Nanobody mutations against a Rhabditida VHS domain protein

The helical site on this VHS domain protein from Rhabditida posed a mixed chemical problem. A binder had to cover exposed tryptophan, leucine and methionine side chains while accommodating the aspartates, lysine and arginine beside them, which are costly to bury without polar partners.

Target sequence: MGLFGDSASPFDEYIEKVTAEHLTAENWAMILDVCDRVNSDPRAPKNALLSIRKRLNHRDPHVVLLALSVLDSCWSNCGPAFRKEVSSASFISELQSKAVHVSRFAVFFQSFYLSCG

Starting nanobody (VHH): QVQLQESGGGLVQAGGSLRLSCAASGSTNSKNAYGWYRQAPGKLRELVAAISASGNTKYADSVKGRFTISRDNAKNTVYLQMNSLKAEDTAVYYCNAYVGVGGRAYDYWGQGTQVTVSS

This is the structural model for those sequences.
Amino acid sequence: MGLFGDSASPFDEYIEKVTAEHLTAENWAMILDVCDRVNSDPRAPKNALLSIRKRLNHRDPHVVLLALSVLDSCWSNCGPAFRKEVSSASFISELQSKAVHVSRFAVFFQSFYLSCG
Amino acid sequence: QVQLQESGGGLVQAGGSLRLSCAASGSTNSKNAYGWYRQAPGKLRELVAAISASGNTKYADSVKGRFTISRDNAKNTVYLQMNSLKAEDTAVYYCNAYVGVGGRAYDYWGQGTQVTVSS
């Protein structure tokens, strides 16, 4: 499932696979692959997070929960460049605004950023 | 199209060792990432170990220091060396591959191989 019918970014399809609604658990082979890709290209951390953000806007709450789980796993395993992007003021602000109205974002924000702080 | 074939499972005494193999065939390349998962009766499938194309690894806490994941890119094969086996390691072990081809990503699973650890 792509944003425009055809995926223009390898991160979009990779992240779509790991957040597919039929999954019951995280795909660690893919998470580690994302980390390899994030570490291979200076633009990759932003592009990977962009793909995750698209899934956080998905209409299906199961996809959103998987995306939040992937975000947490990638933060732990993809190194400091990715962690810097997740800690950016713009991304934190985006999650805070979602958390005002959607409890799954509020729970994630509270546990993730407070435990990291 | 990727097919995964696990081998190396069987019956082993506690404290013993086994080496599992997972051979990937079809549209494979050295950029595949692999994982081993296991499922015991009445339990959810859980991670054992995973390895990326660059060699980054992840292990479940319960197997750290006893199990080692490795890969042979020339053979498109991933291995799980299991040492100091315990009864709680008894499960069906599944191989998983994550394959990127032409900007698309595919997720494949093997049929599983039984590992039984007797006391």

All structures and binding effects described here were computed, not measured. Residues are numbered sequentially along each chain, not by an antibody scheme.

In the starting model, binder Leu47, Ala50 and Lys58 surrounded target Trp28, while Ser52, Ala53 and Ser54 in CDR2 hydrogen-bonded to target Asp36. In CDR3, Tyr98 lay across target Tyr14, Ala29, Met30 and Asp33. A script chose the mutations, and each variant was built on and compared with the template, meaning the best design so far.

1. K58Y was computed to be unfavorable. Binder Lys58 had rested against target Trp28, but with tyrosine no reliable binding arrangement emerged. The lost charge or the stiffer, wider side chain may have been responsible. The starting design remained the template.

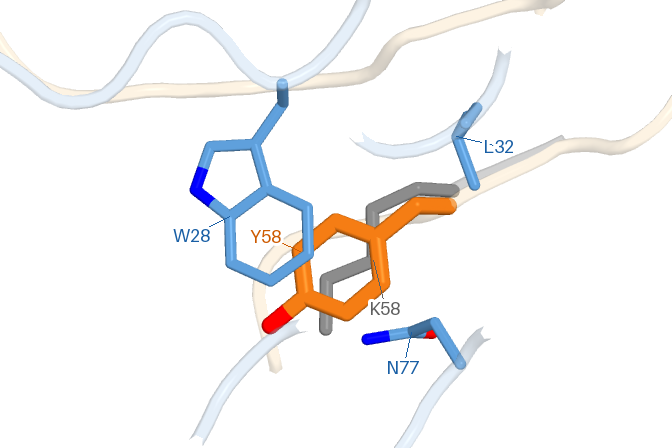
K58Y near target Trp28, Leu32 and Asn77, with the old side chain in gray, the new one in orange and target residues in blue. Only one of the repeated predictions is pictured each time, with dashes for its possible hydrogen bonds; the text goes by what most predictions agree on, which may be fewer bonds.

2. With A33W+Y98I, the modelled interface deteriorated sharply. Binder Ala33 and Tyr98 had both touched target Ala29, and the variant could not be placed with confidence. Crowding by tryptophan and loss of the broad tyrosine ring were both plausible causes.

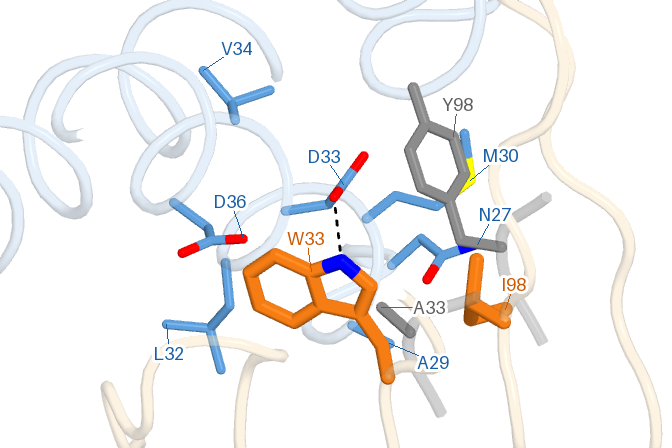
A33W and Y98I beside target residues including Ala29, Met30 and Asp33.

3. S52H+G100V made the modelled interaction much weaker. Binder Ser52 had contacted target Leu32 and hydrogen-bonded to target Asp36, whereas Gly100 only grazed target Tyr14. No dependable pose remained. Histidine may have been too large for the serine's space, though the valine could also have contributed.

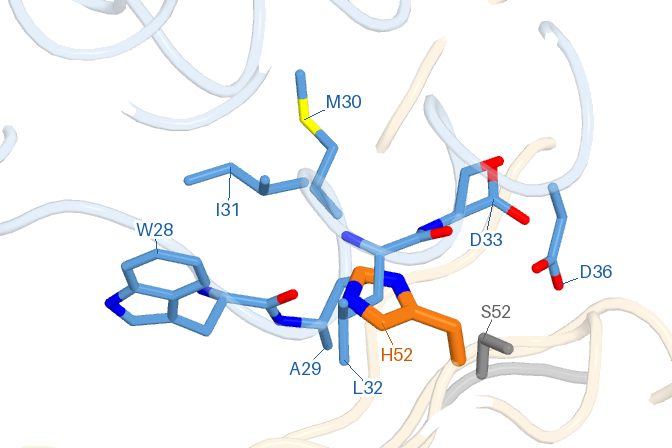
S52H laid onto the template's pose, near target Leu32, Asp33 and Asp36.

4. A33I was computed to be favorable and became the template. Where alanine had reached only target Ala29, this CDR1 isoleucine also met target Asp33, suggesting that it filled spare room. The pose shifted: the binder's Thr57 backbone gained a hydrogen bond to target Asn77, and Lys58 reached target Leu32. In exchange, binder Tyr37 and Ala50 lost contacts with target Trp28, as did binder Tyr98 with target Asp33.

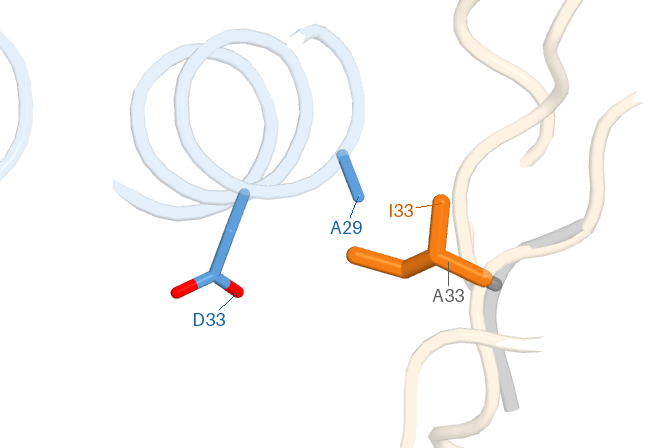
A33I with target Ala29 and Asp33, the old binder laid onto the new pose.

5. K58M+Y98V caused a large deterioration of the modelled interface. Binder Lys58 had covered target Trp28 and Leu32, and binder Tyr98 had covered target Ala29 and Met30. The variant's placement was too uncertain to read, and the loss of a charge could not be separated from the loss of a ring.

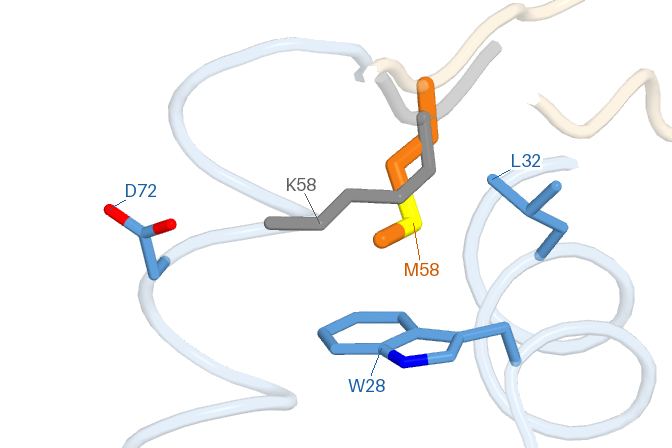
K58M superimposed on the template's pose, with target Trp28, Leu32 and Asp72.

6. I51V left the modelled interaction essentially unchanged. Both isoleucine and valine only brushed target Leu32, so the shorter side chain apparently removed little from the interface. The template kept Ile51.

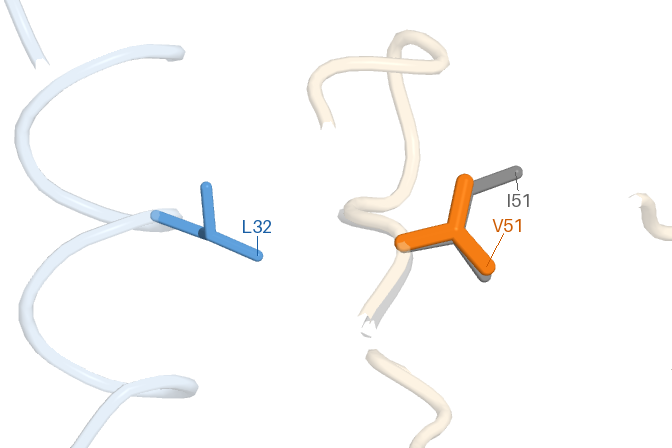
I51V beside target Leu32.

7. With S54K+G100D, the modelled interface improved, and both mutations were carried forward. Binder Lys54 gave up the serine's side-chain hydrogen bond to target Asp36, but kept the backbone bond and lay against that residue. Binder Asp100, like the glycine, made no persistent contact. A positive charge near the target's aspartate may have helped, but neither mutation was tested alone.

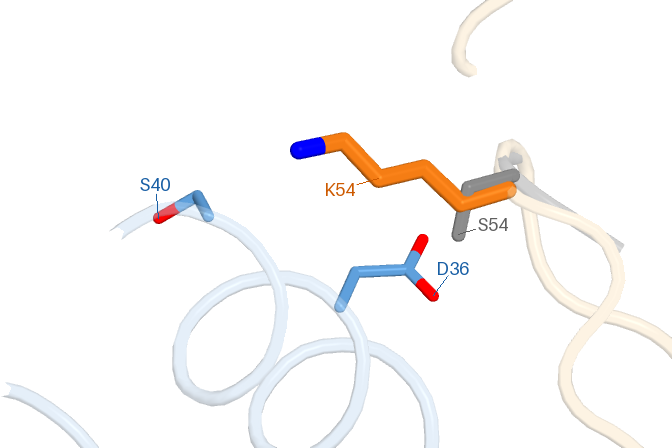
S54K with target Asp36 and Ser40.

8. N56L+D107N strengthened the modelled interaction and gave the next template. Binder Leu56 stayed against target Cys35 and Asn77, although the asparagine's hydrogen bond to target Asp36 disappeared, as did the bond from binder Thr57 to target Asn77. Position 107 had no stable contact before or after. Elsewhere, binder Asp100 gained a salt bridge to target Arg37, and the Gly103 backbone bonded to target Lys17. The benefit may have come from nonpolar packing, a better seated CDR3, or both.

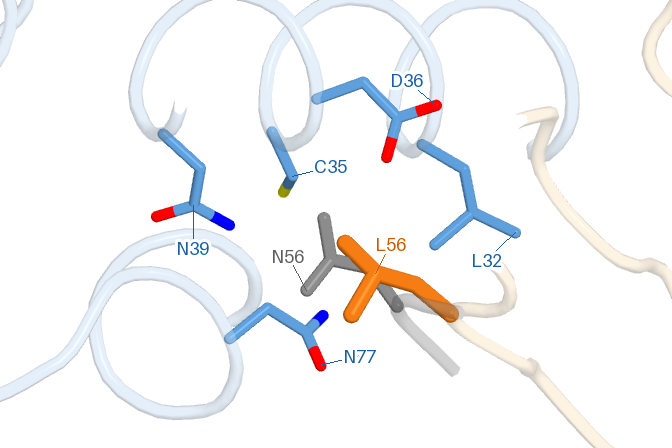
N56L among target Leu32, Cys35, Asp36, Asn39 and Asn77.

9. I33A+L56N, which restored two starting residues, was computed to be unfavorable. Binder Ala33 no longer reached target Asp33, and Asn56 left target Cys35 while regaining its hydrogen bond to target Asp36. Renewed contacts from binder Ala50 to target Trp28 and from binder Asn107 to target Asn27 did not compensate. Aliphatic packing seemed to be worth more here than the recovered polar bonds.

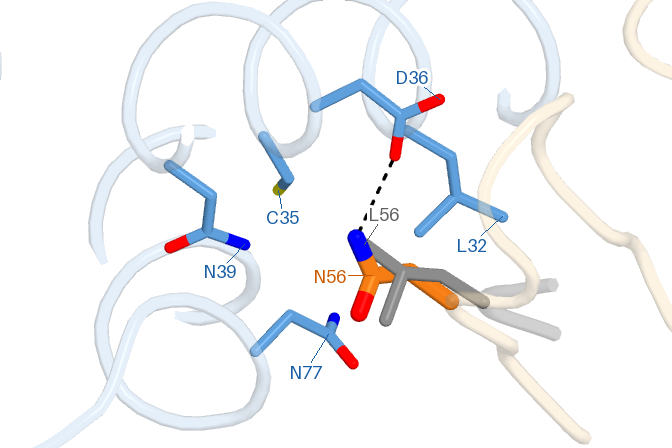
L56N near target Cys35, Asp36 and Asn77.

10. Under S52T+D100P, the modelled interaction became far weaker. Binder Thr52 still hydrogen-bonded to target Asp36, but the backbones of binder Ala53 and Lys54 no longer did. Proline also removed the salt bridges from binder Asp100 to target Lys17 and Arg37. Threonine's extra methyl may have disturbed the CDR2 turn, with proline possibly adding a penalty in CDR3.

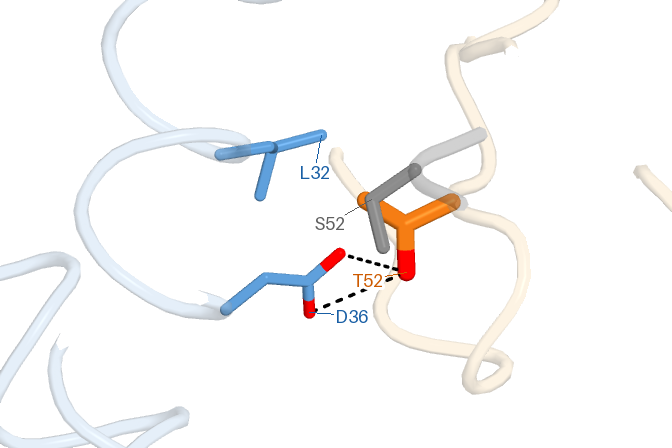
S52T with target Leu32 and Asp36.

11. A50L+D100W was computed to be roughly neutral and was not retained. Binder Leu50 reached target Trp28, Ala29 and Leu32, where alanine had hardly touched. Binder Trp100 exchanged the salt bridges for contact with target Tyr14, Lys17 and Met30 and a backbone hydrogen bond to target Arg37. The added packing may simply have offset the lost charge pairing.

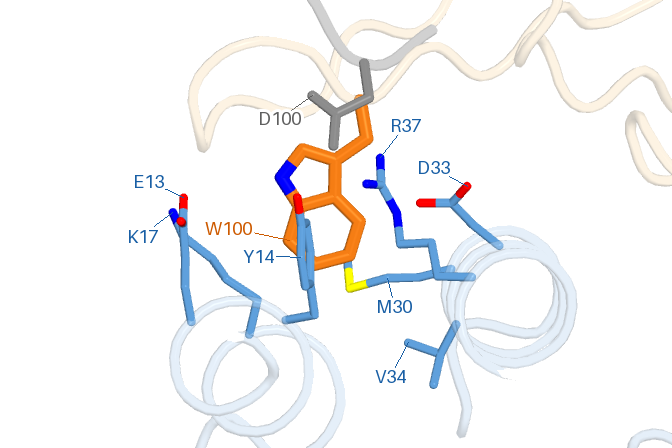
D100W among target residues including Tyr14, Lys17, Met30 and Arg37.

12. K58I made the modelled interface deteriorate severely. Isoleucine kept the lysine's contact with target Trp28 and added target Leu32, so the contacts did not explain the result. Lysine's charge or flexibility may have mattered, even without a visible salt bridge.

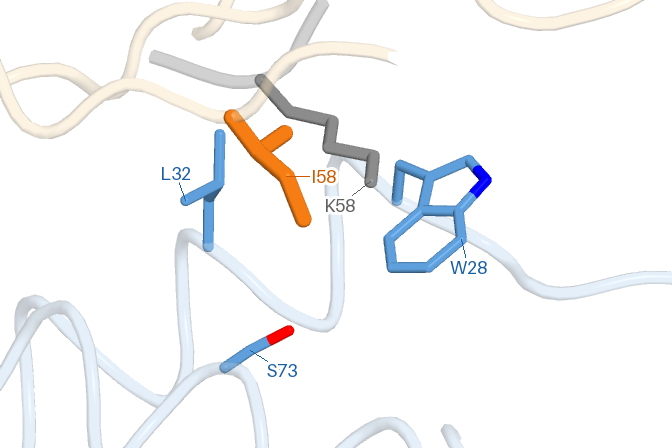
K58I with target Trp28, Leu32 and Ser73.

13. I33T+K58R produced no appreciable change in the modelled interaction, and the template stood. Binder Arg58 lay on target Trp28 as lysine had, consistent with a long cationic side chain suiting this position. Binder Thr33 kept target Ala29 but lost target Asp33, while a repulsive approach of binder Asp100 to that same aspartate also disappeared. These effects may have cancelled.

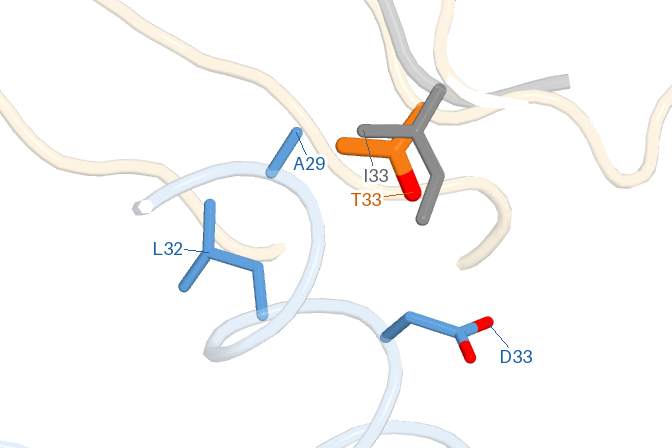
I33T beside target Ala29, Leu32 and Asp33.

14. I51M+S52W was computed to be strongly unfavorable. No trustworthy pose was found. Binder Ile51 had been marginal to the interface, whereas Ser52 had bonded to target Asp36, so replacing that small hydroxyl side chain with an indole was the likelier cause, though it was not isolated.

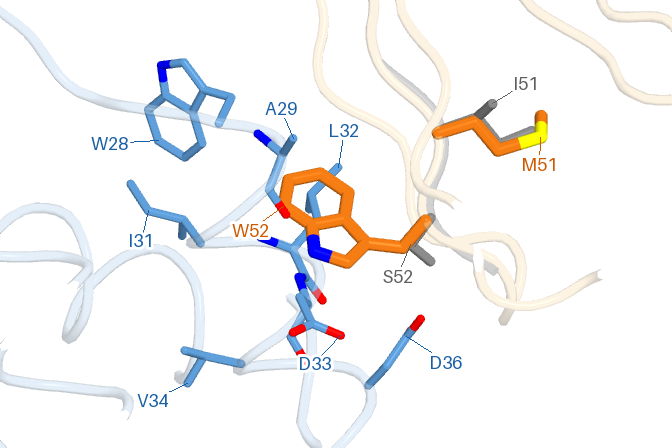
I51M and S52W laid onto the template's pose, near target Leu32, Asp33 and Asp36.

15. A53P+D100Y greatly weakened the modelled interaction. Binder positions 53 and 54 lost their backbone hydrogen bonds to target Asp36, plausibly because proline has no amide hydrogen and constrains the turn. Binder Tyr100 only skimmed target Asp33, and the salt bridges vanished along with the bond from binder Gly103 to target Lys17. Either loop could have accounted for the decline.

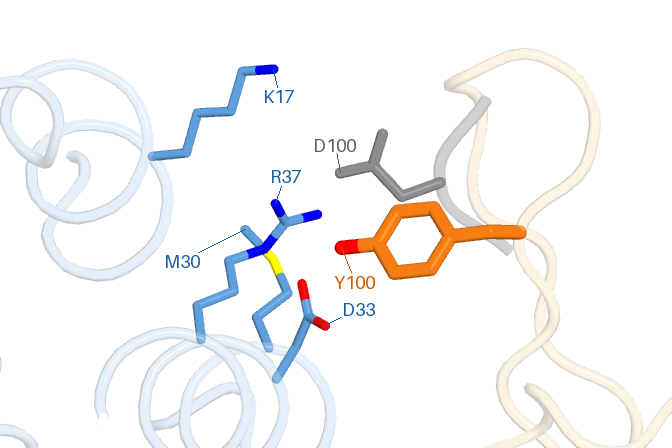
D100Y with target Lys17, Met30, Asp33 and Arg37.

16. With I33V+L56E, the modelled interface deteriorated markedly. Binder Ile33 had contacted target Ala29 and Asp33, and binder Leu56 had contacted target Cys35 and Asn77, but the variant could not be positioned reliably. Glutamate may have been repelled by nearby target Asp36, and the shorter valine may have packed less well.

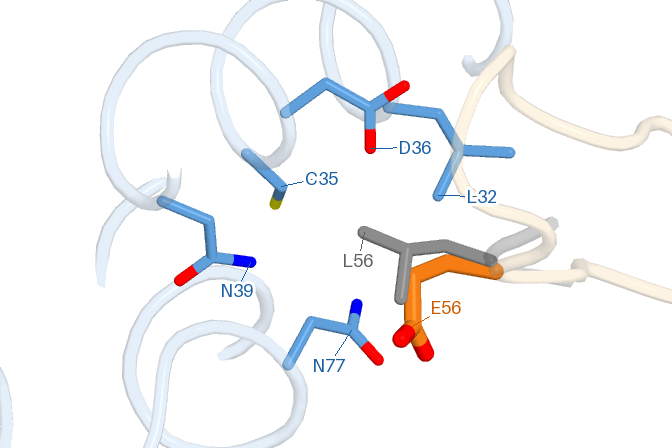
L56E near target Cys35, Asp36 and Asn77.

17. K58L was computed to be highly unfavorable. Like isoleucine, leucine touched target Leu32 as well as Trp28, and again the contacts offered no explanation. The shared result argued against beta-branching as the sole problem and pointed toward loss of lysine's charged tip.

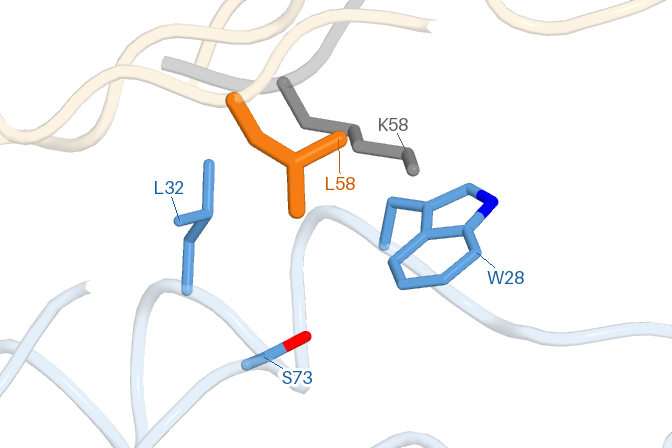
K58L with target Trp28, Leu32 and Ser73.

18. K31R+Y34W improved the modelled interface and became the template. Neither CDR1 position held a lasting target contact before or after, so the effect was probably indirect, perhaps through loop shape. Binder Ile33 gained target Leu32 as Ser52 lost it, and binder Lys54 reached target Ser40. Binder Asp100 traded its salt bridge with target Arg37 for a backbone hydrogen bond.

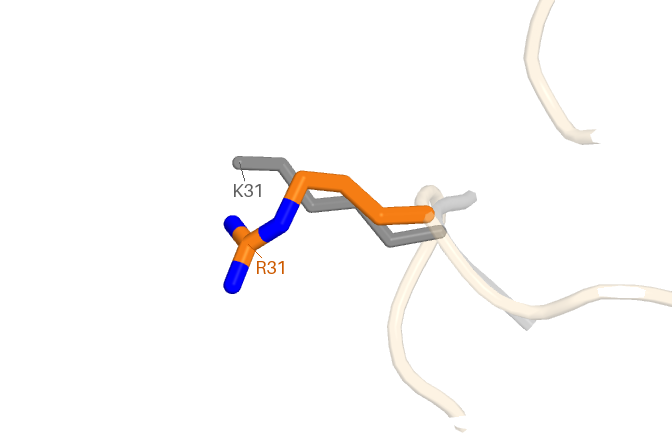
K31R, with no target residue close enough to be drawn.

19. K58Y+Y98F made the modelled interaction weaker and was not kept. Binder Tyr58 stayed against target Trp28 and added a hydrogen bond to it, while Phe98 retained target Ala29 and Met30 but lost target Asp33. Binder Ile33 and Lys54 also withdrew from target Leu32 and Ser40, respectively. K58Y alone had been unfavorable earlier, so the cost of removing the Tyr98 hydroxyl remained uncertain.

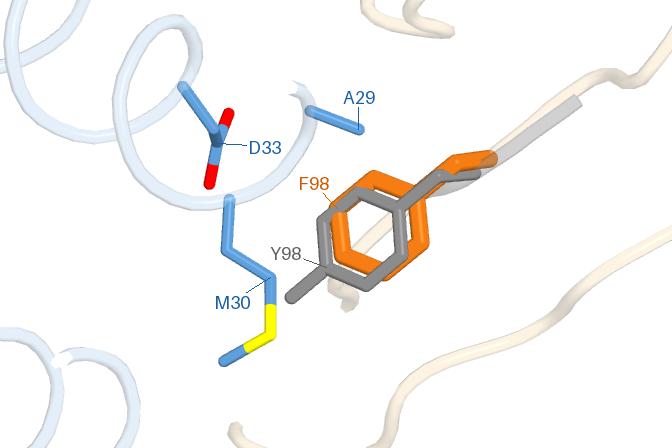
Y98F beside target Ala29, Met30 and Asp33.

The best design was variant 18, carrying K31R+A33I+Y34W+S54K+N56L+G100D+D107N. Its modelled interaction was far stronger than that of the starting nanobody, and its interface was predicted with confidence.

Final sequence: QVQLQESGGGLVQAGGSLRLSCAASGSTNSRNIWGWYRQAPGKLRELVAAISAKGLTKYADSVKGRFTISRDNAKNTVYLQMNSLKAEDTAVYYCNAYVDVGGRAYNYWGQGTQVTVSS

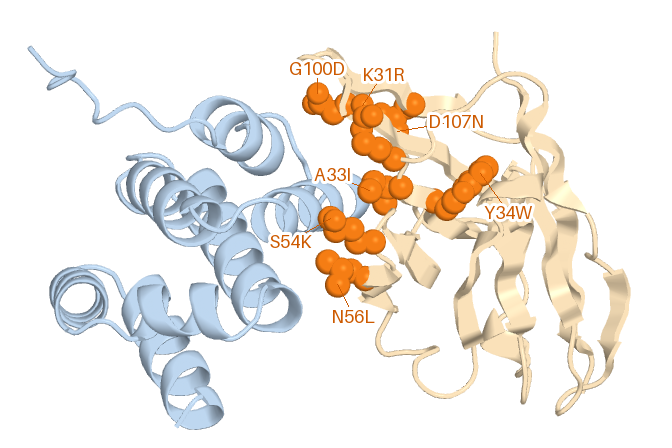
The whole final complex, with the target in pale blue, the binder in pale orange and side chains that differ from the start as orange spheres.

The predictions favored a binder that held target Asp36 in a compact CDR2 turn, using the Ser52 hydroxyl and the backbones of Ala53 and Lys54. Around this polar anchor they favored medium-sized aliphatic side chains, with binder Ile33 against target Ala29, Leu32 and Asp33, and binder Leu56 against target Cys35 and Asn77. Of the retained mutations, only A33I was shown to help on its own. Binder Leu47 and Lys58 covered target Trp28, and position 58 appeared to need a long, positively charged side chain. In CDR3, Tyr98 spanned target Ala29, Met30 and Asp33, while Asp100 and the Gly103 backbone engaged target Lys17. Tryptophan was also tolerated at binder position 100 when paired with Leu50.

The predictions disfavored uncharged replacements for binder Lys58, even those that added contacts. On the less direct evidence of paired mutations, they also argued against larger residues at binder position 52, proline at 53, tryptophan at 33, a negative charge at 56 and aliphatic replacements for Tyr98.